Q: What surface does this 66-residue minibinder cover on its target, a RES family NAD+ phosphorylase from a Deltaproteobacteria bacterium?

Target: MASLRRRTFRDLEGKGLEVIVCRHISSQYEPLNSSGSLKAGGRWNPTGEYGALYSALEEETAIAELHRLAQRQGLNLDDLAPRDLVSIRVSLSKVLDLTDKKILERVGISESDIVGNDASLCLEISRLARAAGFEAILAPSATKKGAVLVVFPDRLRPASRLEVVGKKKIL

Starting binder: HNESEEEQIARIRARVERLLAKMANEKSEKLRILREMAKDPNMTLEEWKELLSQVKMLLQEFVPYI

The two are predicted to dock like this:
Amino acid sequence: MASLRRRTFRDLEGKGLEVIVCRHISSQYEPLNSSGSLKAGGRWNPTGEYGALYSALEEETAIAELHRLAQRQGLNLDDLAPRDLVSIRVSLSKVLDLTDKKILERVGISESDIVGNDASLCLEISRLARAAGFEAILAPSATKKGAVLVVFPDRLRPASRLEVVGKKKIL
Amino acid sequence: HNESEEEQIARIRARVERLLAKMANEKSEKLRILREMAKDPNMTLEEWKELLSQVKMLLQEFVPYI
């Protein structure tokens, strides 16, 4: 059983990150919208407290995340249509890298603790990361395929950038 | 297969009802309105298609990213 070391979060090194990420999102929303996750909640953000922009480092991972969402919610994939796949160039300076085994060790958890069906630990980590000034979390995908980047728009630093660089309908 | 208009309405209605049931515990004026529309026995095929579209759009507000 994981034993989260909450006091270590303020001392963790942030990761700088400049990459293109992919997200799936309902076509009714603007590409960078996080109000849907604010209302509905997610693995890394509690319902009604703060929004998060969910994305993946690879398109294949974003597609796997969409299929997992439908399955976990008992929905047909078409129930989530129409849906876009959006490419976003991100430039961030303080990312909590939970794909790094050294970081996991310092906070007292393993990868298996944060990819399972129970997201309660992920939500606690999210709150601690935000309190420590992290703009985003980079984490293993719960699909077990690749990594996700979860951005907290209300924690972005002035120099940080999110730029939409592509959009296509996938549903 | 050539599905009749009545068969198309029945299929869409069943799907609308299933999706509305998934939101049964939500408090939303939009949801209340969509439920009342789904009770109308005189809606046309095009009106059922539009209702399904609106229900899918509302569904996005309640699907958590888990």
């Amino acid at each position: 059983m994981a034993s989260l070391r909450r006091r270590t979060f303020r001392d963790l090194e942030g990761k700088g990150l400049e990459v293109i990420v992919c997200r799936h999102i309902s076509s009714q929303y603007e590409p960078l919208n996080s109000s849907g996750s604010l209302k509905a909640g997610g693995r890394w953000n509690p319902t009604g407290e703060y929004g998060a922009l969910y994305s993946a480092l690879e398109e294949e991972t974003a597609i796997a995340e969409l299929h997992r969402l439908a399955q976990r919610q008992g929905l047909n994939l078409d129930d989530l249509a129409p849906r876009d796949l959006v490419s976003i160039r991100v430039s961030l300076s303080k990312v909590l890298d939970l794909t790094d085994k050294k970081i996991l060790e310092r906070v007292g958890i393993s990868e298996s603790d944060i990819v399972g069906n129970d997201a309660s630990l992920c939500l606690e980590i999210s709150r601690l990361a935000r309190a420590a000034g992290f703009e985003a979390i980079l984490a293993p995908s719960a699909t077990k395929k690749g990594a996700v980047l979860v951005v907290f728009p209300d924690r972005l630093r002035p120099a940080s950038r999110l730029e939409v660089v592509g959009k296509k309908k996938i549903l | 297969h050539n599905e009749s208009e009545e068969e198309q309405i029945a299929r869409i209605r069943a799907r609308v009802e299933r999706l509305l049931a998934k939101m049964a515990n939500e408090k939303s004026e939009k949801l209340r309105i969509l439920r009342e529309m789904a009770k109308d026995p005189n809606m046309t095929l095009e009106e059922w298609k539009e209702l399904l579209s609106q229900v899918k759009m509302l569904l996005q507000e309640f699907v958590p990213y888990i």

A: The binder's first and third helices meet an acidic patch at the target's Asp78 and Asp79, beside Leu75. The third helix also reaches the target's Ser26, Gln28, Lys39 and Arg83. The binder's tail runs along the target loop from Gly41 to Arg43 and the helix bearing Arg68, Leu69 and Gln73. Every structure and binding effect described here is computed, not measured.

Q: What does the replacement E29A do?

A: Predicted binding is essentially unchanged. Neither glutamate nor alanine at this spot in the binder's second helix touches the target steadily, so the starting sequence remains the working design.

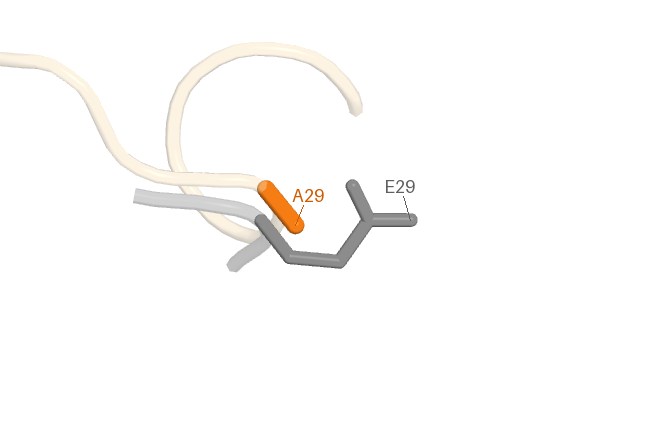
E29A, with no target residue near enough to draw; close-ups show the old side chain in gray, the new in orange and target residues in blue. Here and below, any dashes link polar atoms that lie close in one sampled model; a bond that most other predictions lack is treated as absent in the text.

Q: And R15F with Y65H?

A: The modelled interface deteriorates. In the first helix, Phe15 rests against the target's Asp78 but cannot form the salt bridges Arg15 makes to Asp78 and Asp79. In the tail, His65 keeps tyrosine's backbone hydrogen bonds to the target's Gly41 and Arg43 but loses touch with Ser37. Either replacement could be responsible.

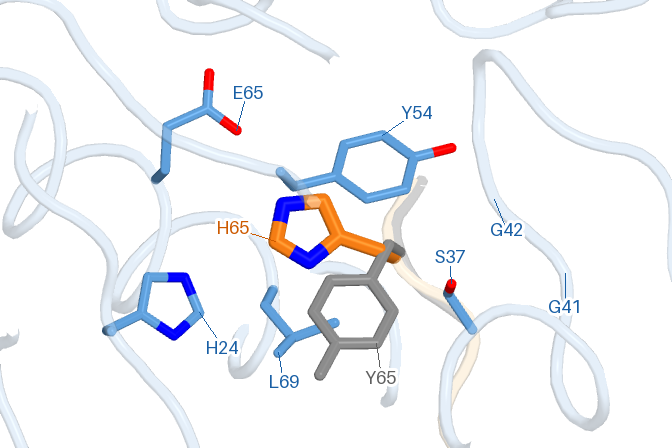
Y65H, with target residues including Ser37, Gly41 and Tyr54.

Q: How does the candidate with L59A and I66M fare?

A: It brings a predicted loss. Leu59, in the third helix, lies against the target's Leu75, a hydrophobic contact that alanine seems too short to keep. At the binder's tip, Met66 retains isoleucine's backbone hydrogen bonds but gives up contact with the target's Arg72.

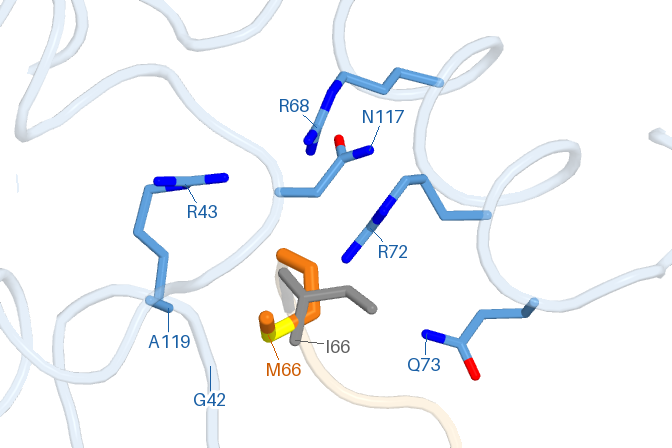
I66M, with target residues including Gly42, Arg43, Arg68 and Arg72.

Q: What about K56R and Q60I, both in the third helix?

A: The pair is predicted to weaken binding. Lys56 forms a salt bridge and a backbone-directed hydrogen bond with the target's Asp78, whereas Arg56, despite the same charge, only grazes that patch. Ile60 still meets the target's Tyr29, but has no polar group to keep glutamine's hydrogen bond to Arg83.

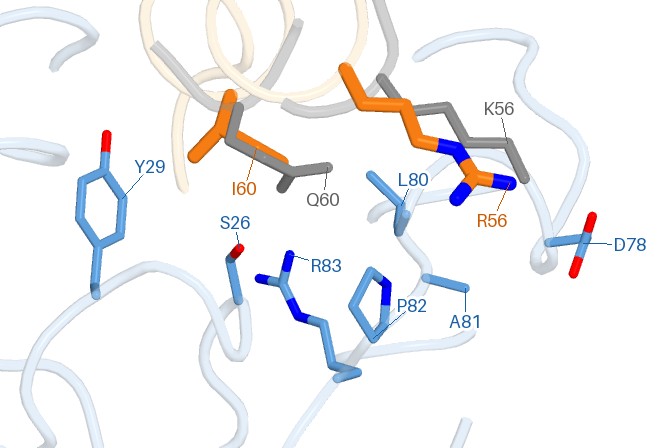
K56R and Q60I, with target residues including Ser26, Tyr29, Asp78 and Arg83.

Q: What happens with V63I and I66Q in the tail?

A: The modelled interface improves, and this becomes the working design. Ile63 meets the target's Leu69 and Gln73 as valine does, perhaps filling the space better. Gln66 trades contacts with the target's Gly42 and Arg72 for one with Leu69, and hydrogen-bonds to Arg68 through its side chain instead of its backbone. An amide plausibly suits these arginine-rich surroundings, though neither replacement can be credited alone.

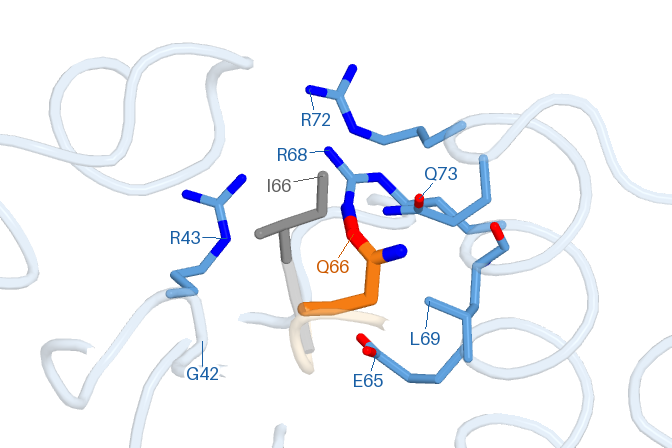
I66Q, with target residues including Arg43, Arg68, Leu69 and Arg72.

Q: Does Q60N make a difference?

A: The predicted effect is neutral, and Gln60 stays. Like glutamine, asparagine touches the target's Ser26 and hydrogen-bonds to Arg83, so a shorter amide appears to do the same job.

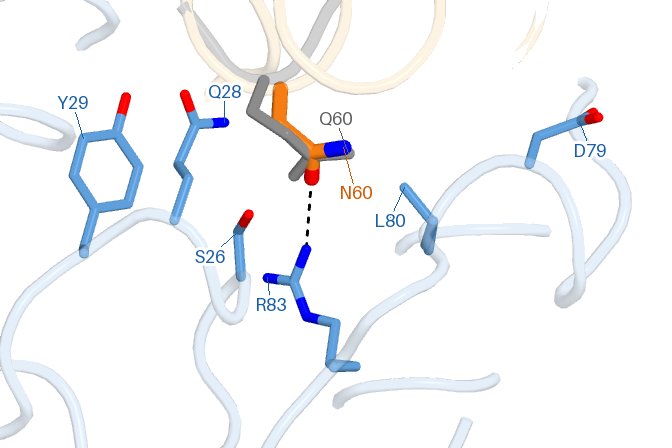
Q60N, with target residues including Ser26, Gln28 and Arg83.

Q: What comes of E3L with M57Q?

A: A predicted gain, and both join the working design. Position 3, near the binder's N-terminus, has no lasting target contact either way. Gln57, in the third helix, keeps methionine's contact and backbone hydrogen bond with the target's Gln28, which the binder's Gln60 now touches too. These small differences do not clearly explain the gain.

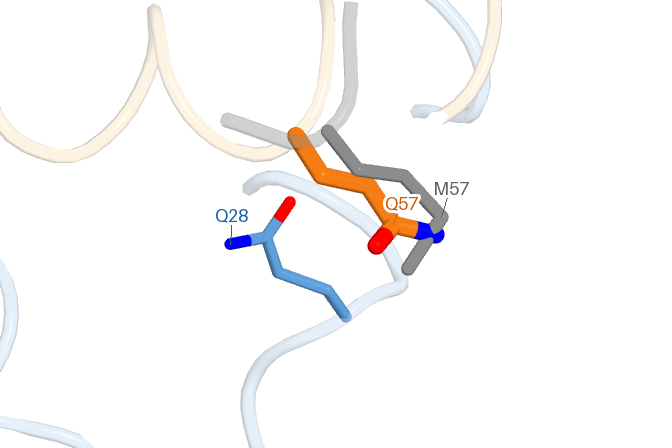
M57Q beside the target's Gln28.

Q: How about E61I and Y65N?

A: This candidate is expected to reduce affinity. Ile61, in the third helix, still touches the target's Lys39 but lacks the charge for glutamate's salt bridge. Tyr65 spreads across the target's Gly36, Ser37, Ala40 and Tyr54. The smaller Asn65 keeps only Tyr54 and loses the backbone hydrogen bonds to Gly41 and Arg43.

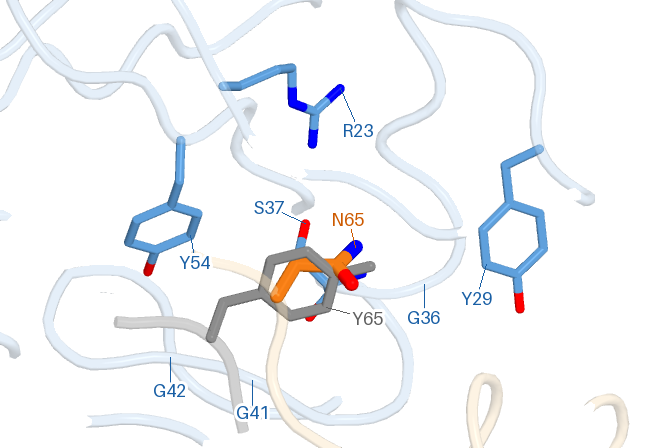
Y65N, with target residues including Gly36, Ser37, Gly41 and Tyr54.

Q: And serines, with E61S and P64S?

A: The predicted effect is negative. Ser64 gains hydrogen bonds to the target's Ala40, Gly41 and Gln73, which the tail's proline only brushes. However, Ser61 has no salt bridge to the target's Lys39, and the binder's Tyr65 slips away from Gly36 and Ser37. The new bonds apparently do not make up for this.

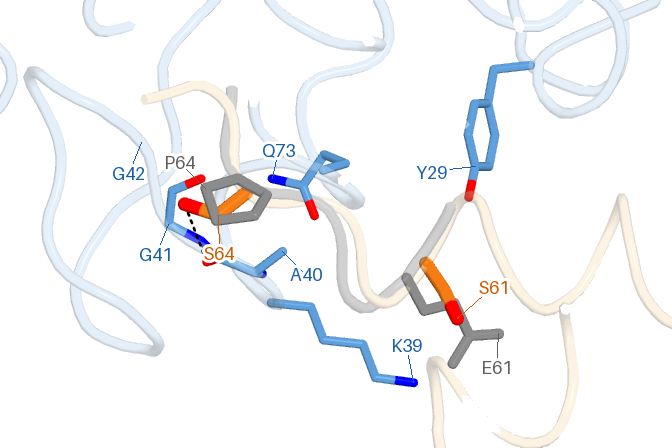
E61S and P64S, with target residues including Lys39, Ala40, Gly41 and Gln73.

Q: What does P64L do alone?

A: It is predicted to weaken binding. Leucine adds contact with the target's Gly41 and Gly42 and a backbone hydrogen bond to Gln73. Meanwhile the binder's Tyr65 loses the target's Gly36 and Ala40, and Gln66 rearranges its hydrogen bonds. Proline's rigid ring may matter by holding its neighbours in place, which would fit the serine candidate too.

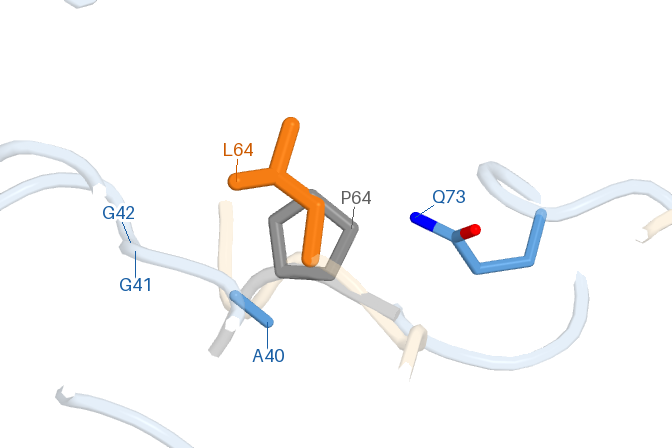
P64L, with the target's Ala40, Gly41, Gly42 and Gln73.

Q: What follows from R18K with Y65F?

A: The modelled interface deteriorates. Arg18, in the first helix, forms a salt bridge with the target's Asp79 that the shorter lysine does not keep, and the binder's Arg15 loses its bridge to Asp78. Phe65 preserves tyrosine's contacts except the target's Ala40. With both changed, the value of tyrosine's hydroxyl remains unclear.

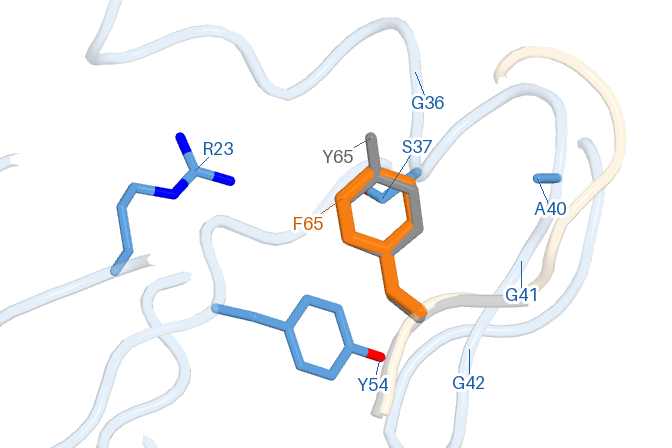
Y65F, with target residues including Gly36, Ser37, Ala40 and Tyr54.

Q: And Y65Q by itself?

A: The result is a predicted loss. Glutamine keeps the backbone hydrogen bonds and the contact with the target's Tyr54, but not those with Gly36, Ser37 or Ala40. This suggests that tyrosine's broad side chain contributes in its own right, and every substitute tried covers less of this surface.

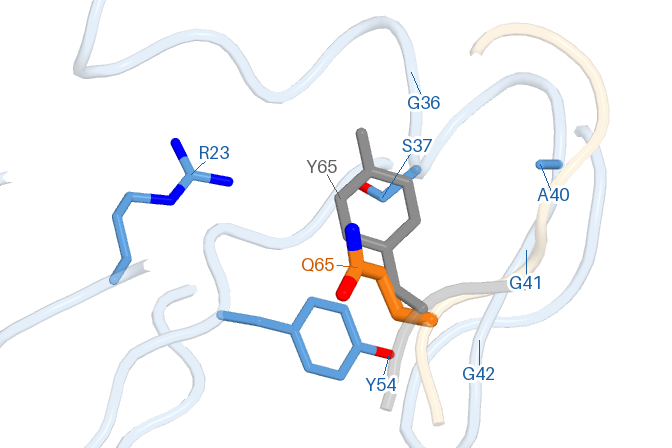
Y65Q, with target residues including Gly36, Ser37, Ala40 and Tyr54.

Q: How do Q60Y and E61Q fare together?

A: They are expected to reduce affinity sharply. Tyr60 gains hydrogen bonds to the target backbone from Asp79 to Ala81 but loses the one to Arg83. Uncharged Gln61 gives up the salt bridge and hardly meets the target's Lys39. The binder's Ile63 also leaves the target's Leu69, so the bulky ring or the missing charge may unsettle the tail.

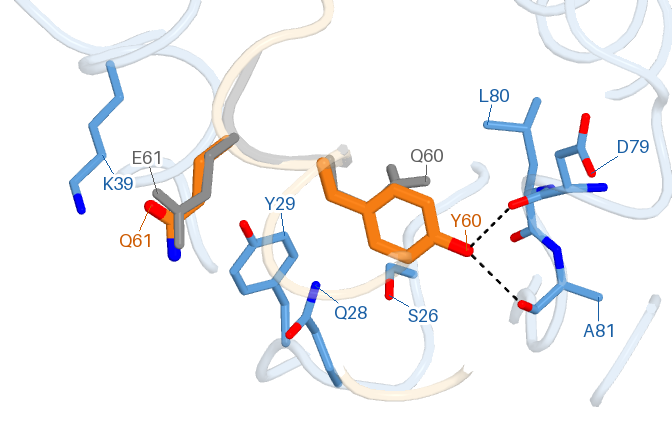
Q60Y and E61Q, with target residues including Ser26, Lys39, Asp79 and Leu80.

Q: What about E61L with F62L?

A: The predicted effect is strongly negative. Leu61 abandons the target's Lys39 for Tyr29, and the binder's Tyr65 loses the target's Gly36 and Ala40. Position 62, at the end of the third helix, only skims the target with either residue. The lost salt bridge is a likely contributor, though phenylalanine could also support the binder's own shape.

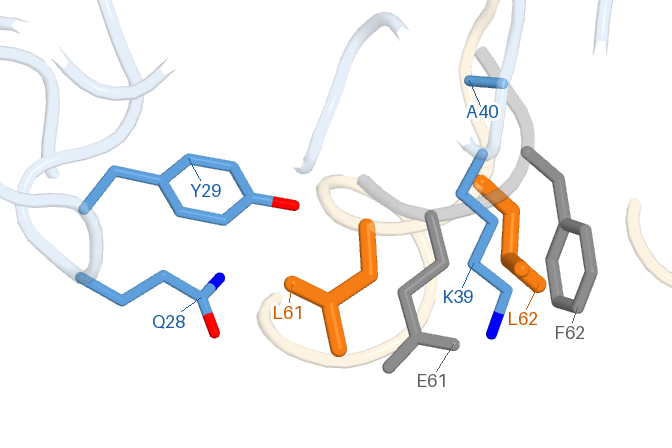
E61L and F62L, with the target's Gln28, Tyr29, Lys39 and Ala40.

Q: What do R15E and L19A do in the first helix?

A: They bring a large predicted loss. Arg15's salt bridges to the target's Asp78 and Asp79 vanish, as does Leu19's contact with Asp79, and neither new residue holds on to the target. Glutamate is probably repelled by the acidic patch, while alanine offers little surface.

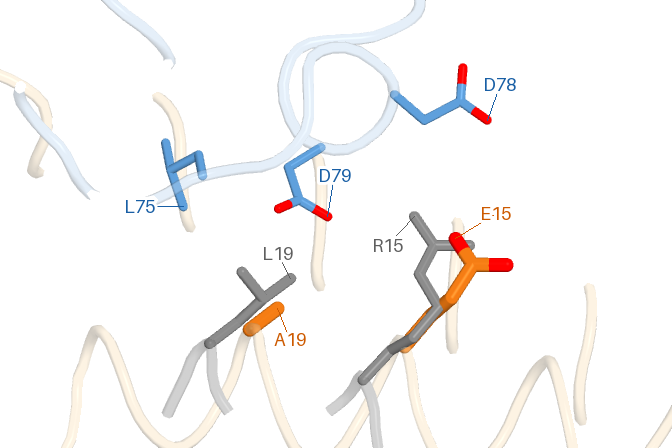
R15E and L19A, with the target's Leu75, Asp78 and Asp79.

Q: And R15Q alone?

A: It is predicted to strengthen binding and enters the working design. Glutamine exchanges arginine's salt bridges for hydrogen bonds to the same target residues, Asp78 and Asp79. A positive charge therefore seems unnecessary here, perhaps because the binder's Arg18 and Lys56 already supply it. Hydrogen-bond donation may matter more, which phenylalanine and glutamate side chains cannot offer.

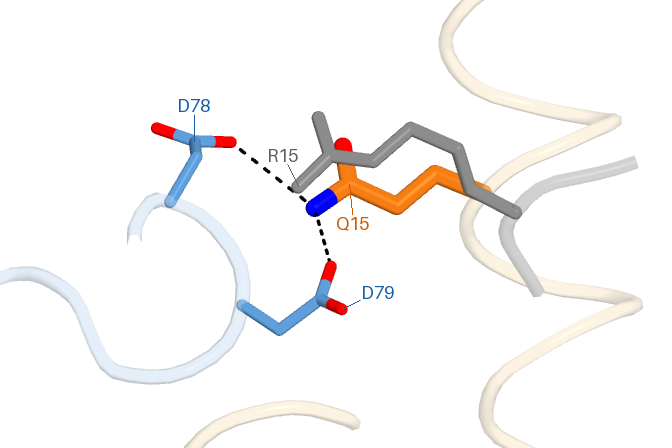
R15Q, with the target's Asp78 and Asp79.

Q: What is the outcome of E61Y with Q66R?

A: The modelled interface deteriorates markedly. Tyr61 leans on the target's Tyr29 and Lys39 without a salt bridge. Arg66 bonds to the target's Arg43 and Arg68 through its backbone but loses glutamine's side-chain bond to Arg68, and its positive charge is probably unwelcome there. The binder's Tyr65 also loses the target's Gly36, Ser37 and Ala40.

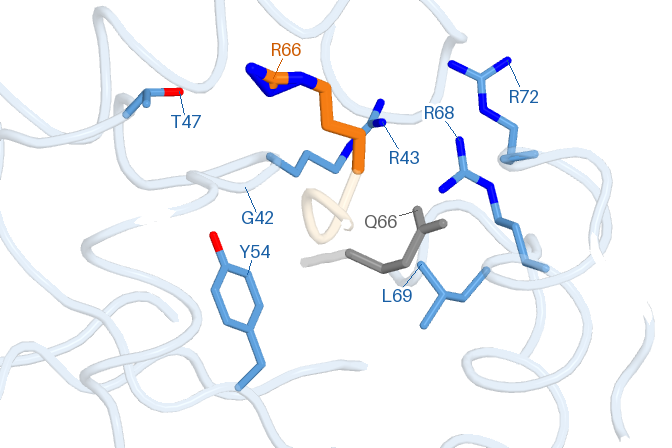
Q66R, with target residues including Arg43, Arg68 and Arg72.

Q: Which design is best overall?

A: The one carrying E3L, R15Q, M57Q, V63I and I66Q. It shows a large predicted gain over the start, and its interface is modelled with confidence.

Final binder: HNLSEEEQIARIRAQVERLLAKMANEKSEKLRILREMAKDPNMTLEEWKELLSQVKQLLQEFIPYQ

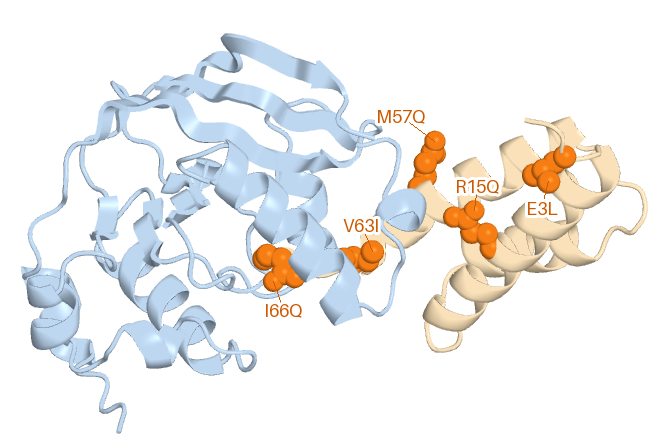
The final complex, with the target pale blue, the binder pale orange and side chains that differ from the start as orange spheres.

Q: What does this target want from a binder?

A: At the target's Asp78 and Asp79, the predictions favor hydrogen-bond donors: the binder's neutral Gln15, flanked by positive Arg18 and Lys56. They favor hydrophobic Leu19, Leu59 and Ile63 against the target's Asp79, Leu75 and Leu69 respectively. Elsewhere they favor an amide at binder position 60 for the target's Arg83, and Glu61 for its Lys39. In the tail they favor rigid Pro64, broad Tyr65 along the target's glycine-rich stretch, and polar Gln66 beside its Arg68.

They disfavor replacing the binder's Pro64 or Tyr65, even when new contacts appear. On the less certain evidence of paired replacements, they also disfavor removing the charge at binder position 61, trimming the interface leucines, and placing an acid at position 15 or a base at position 66, where each faces target residues of like charge.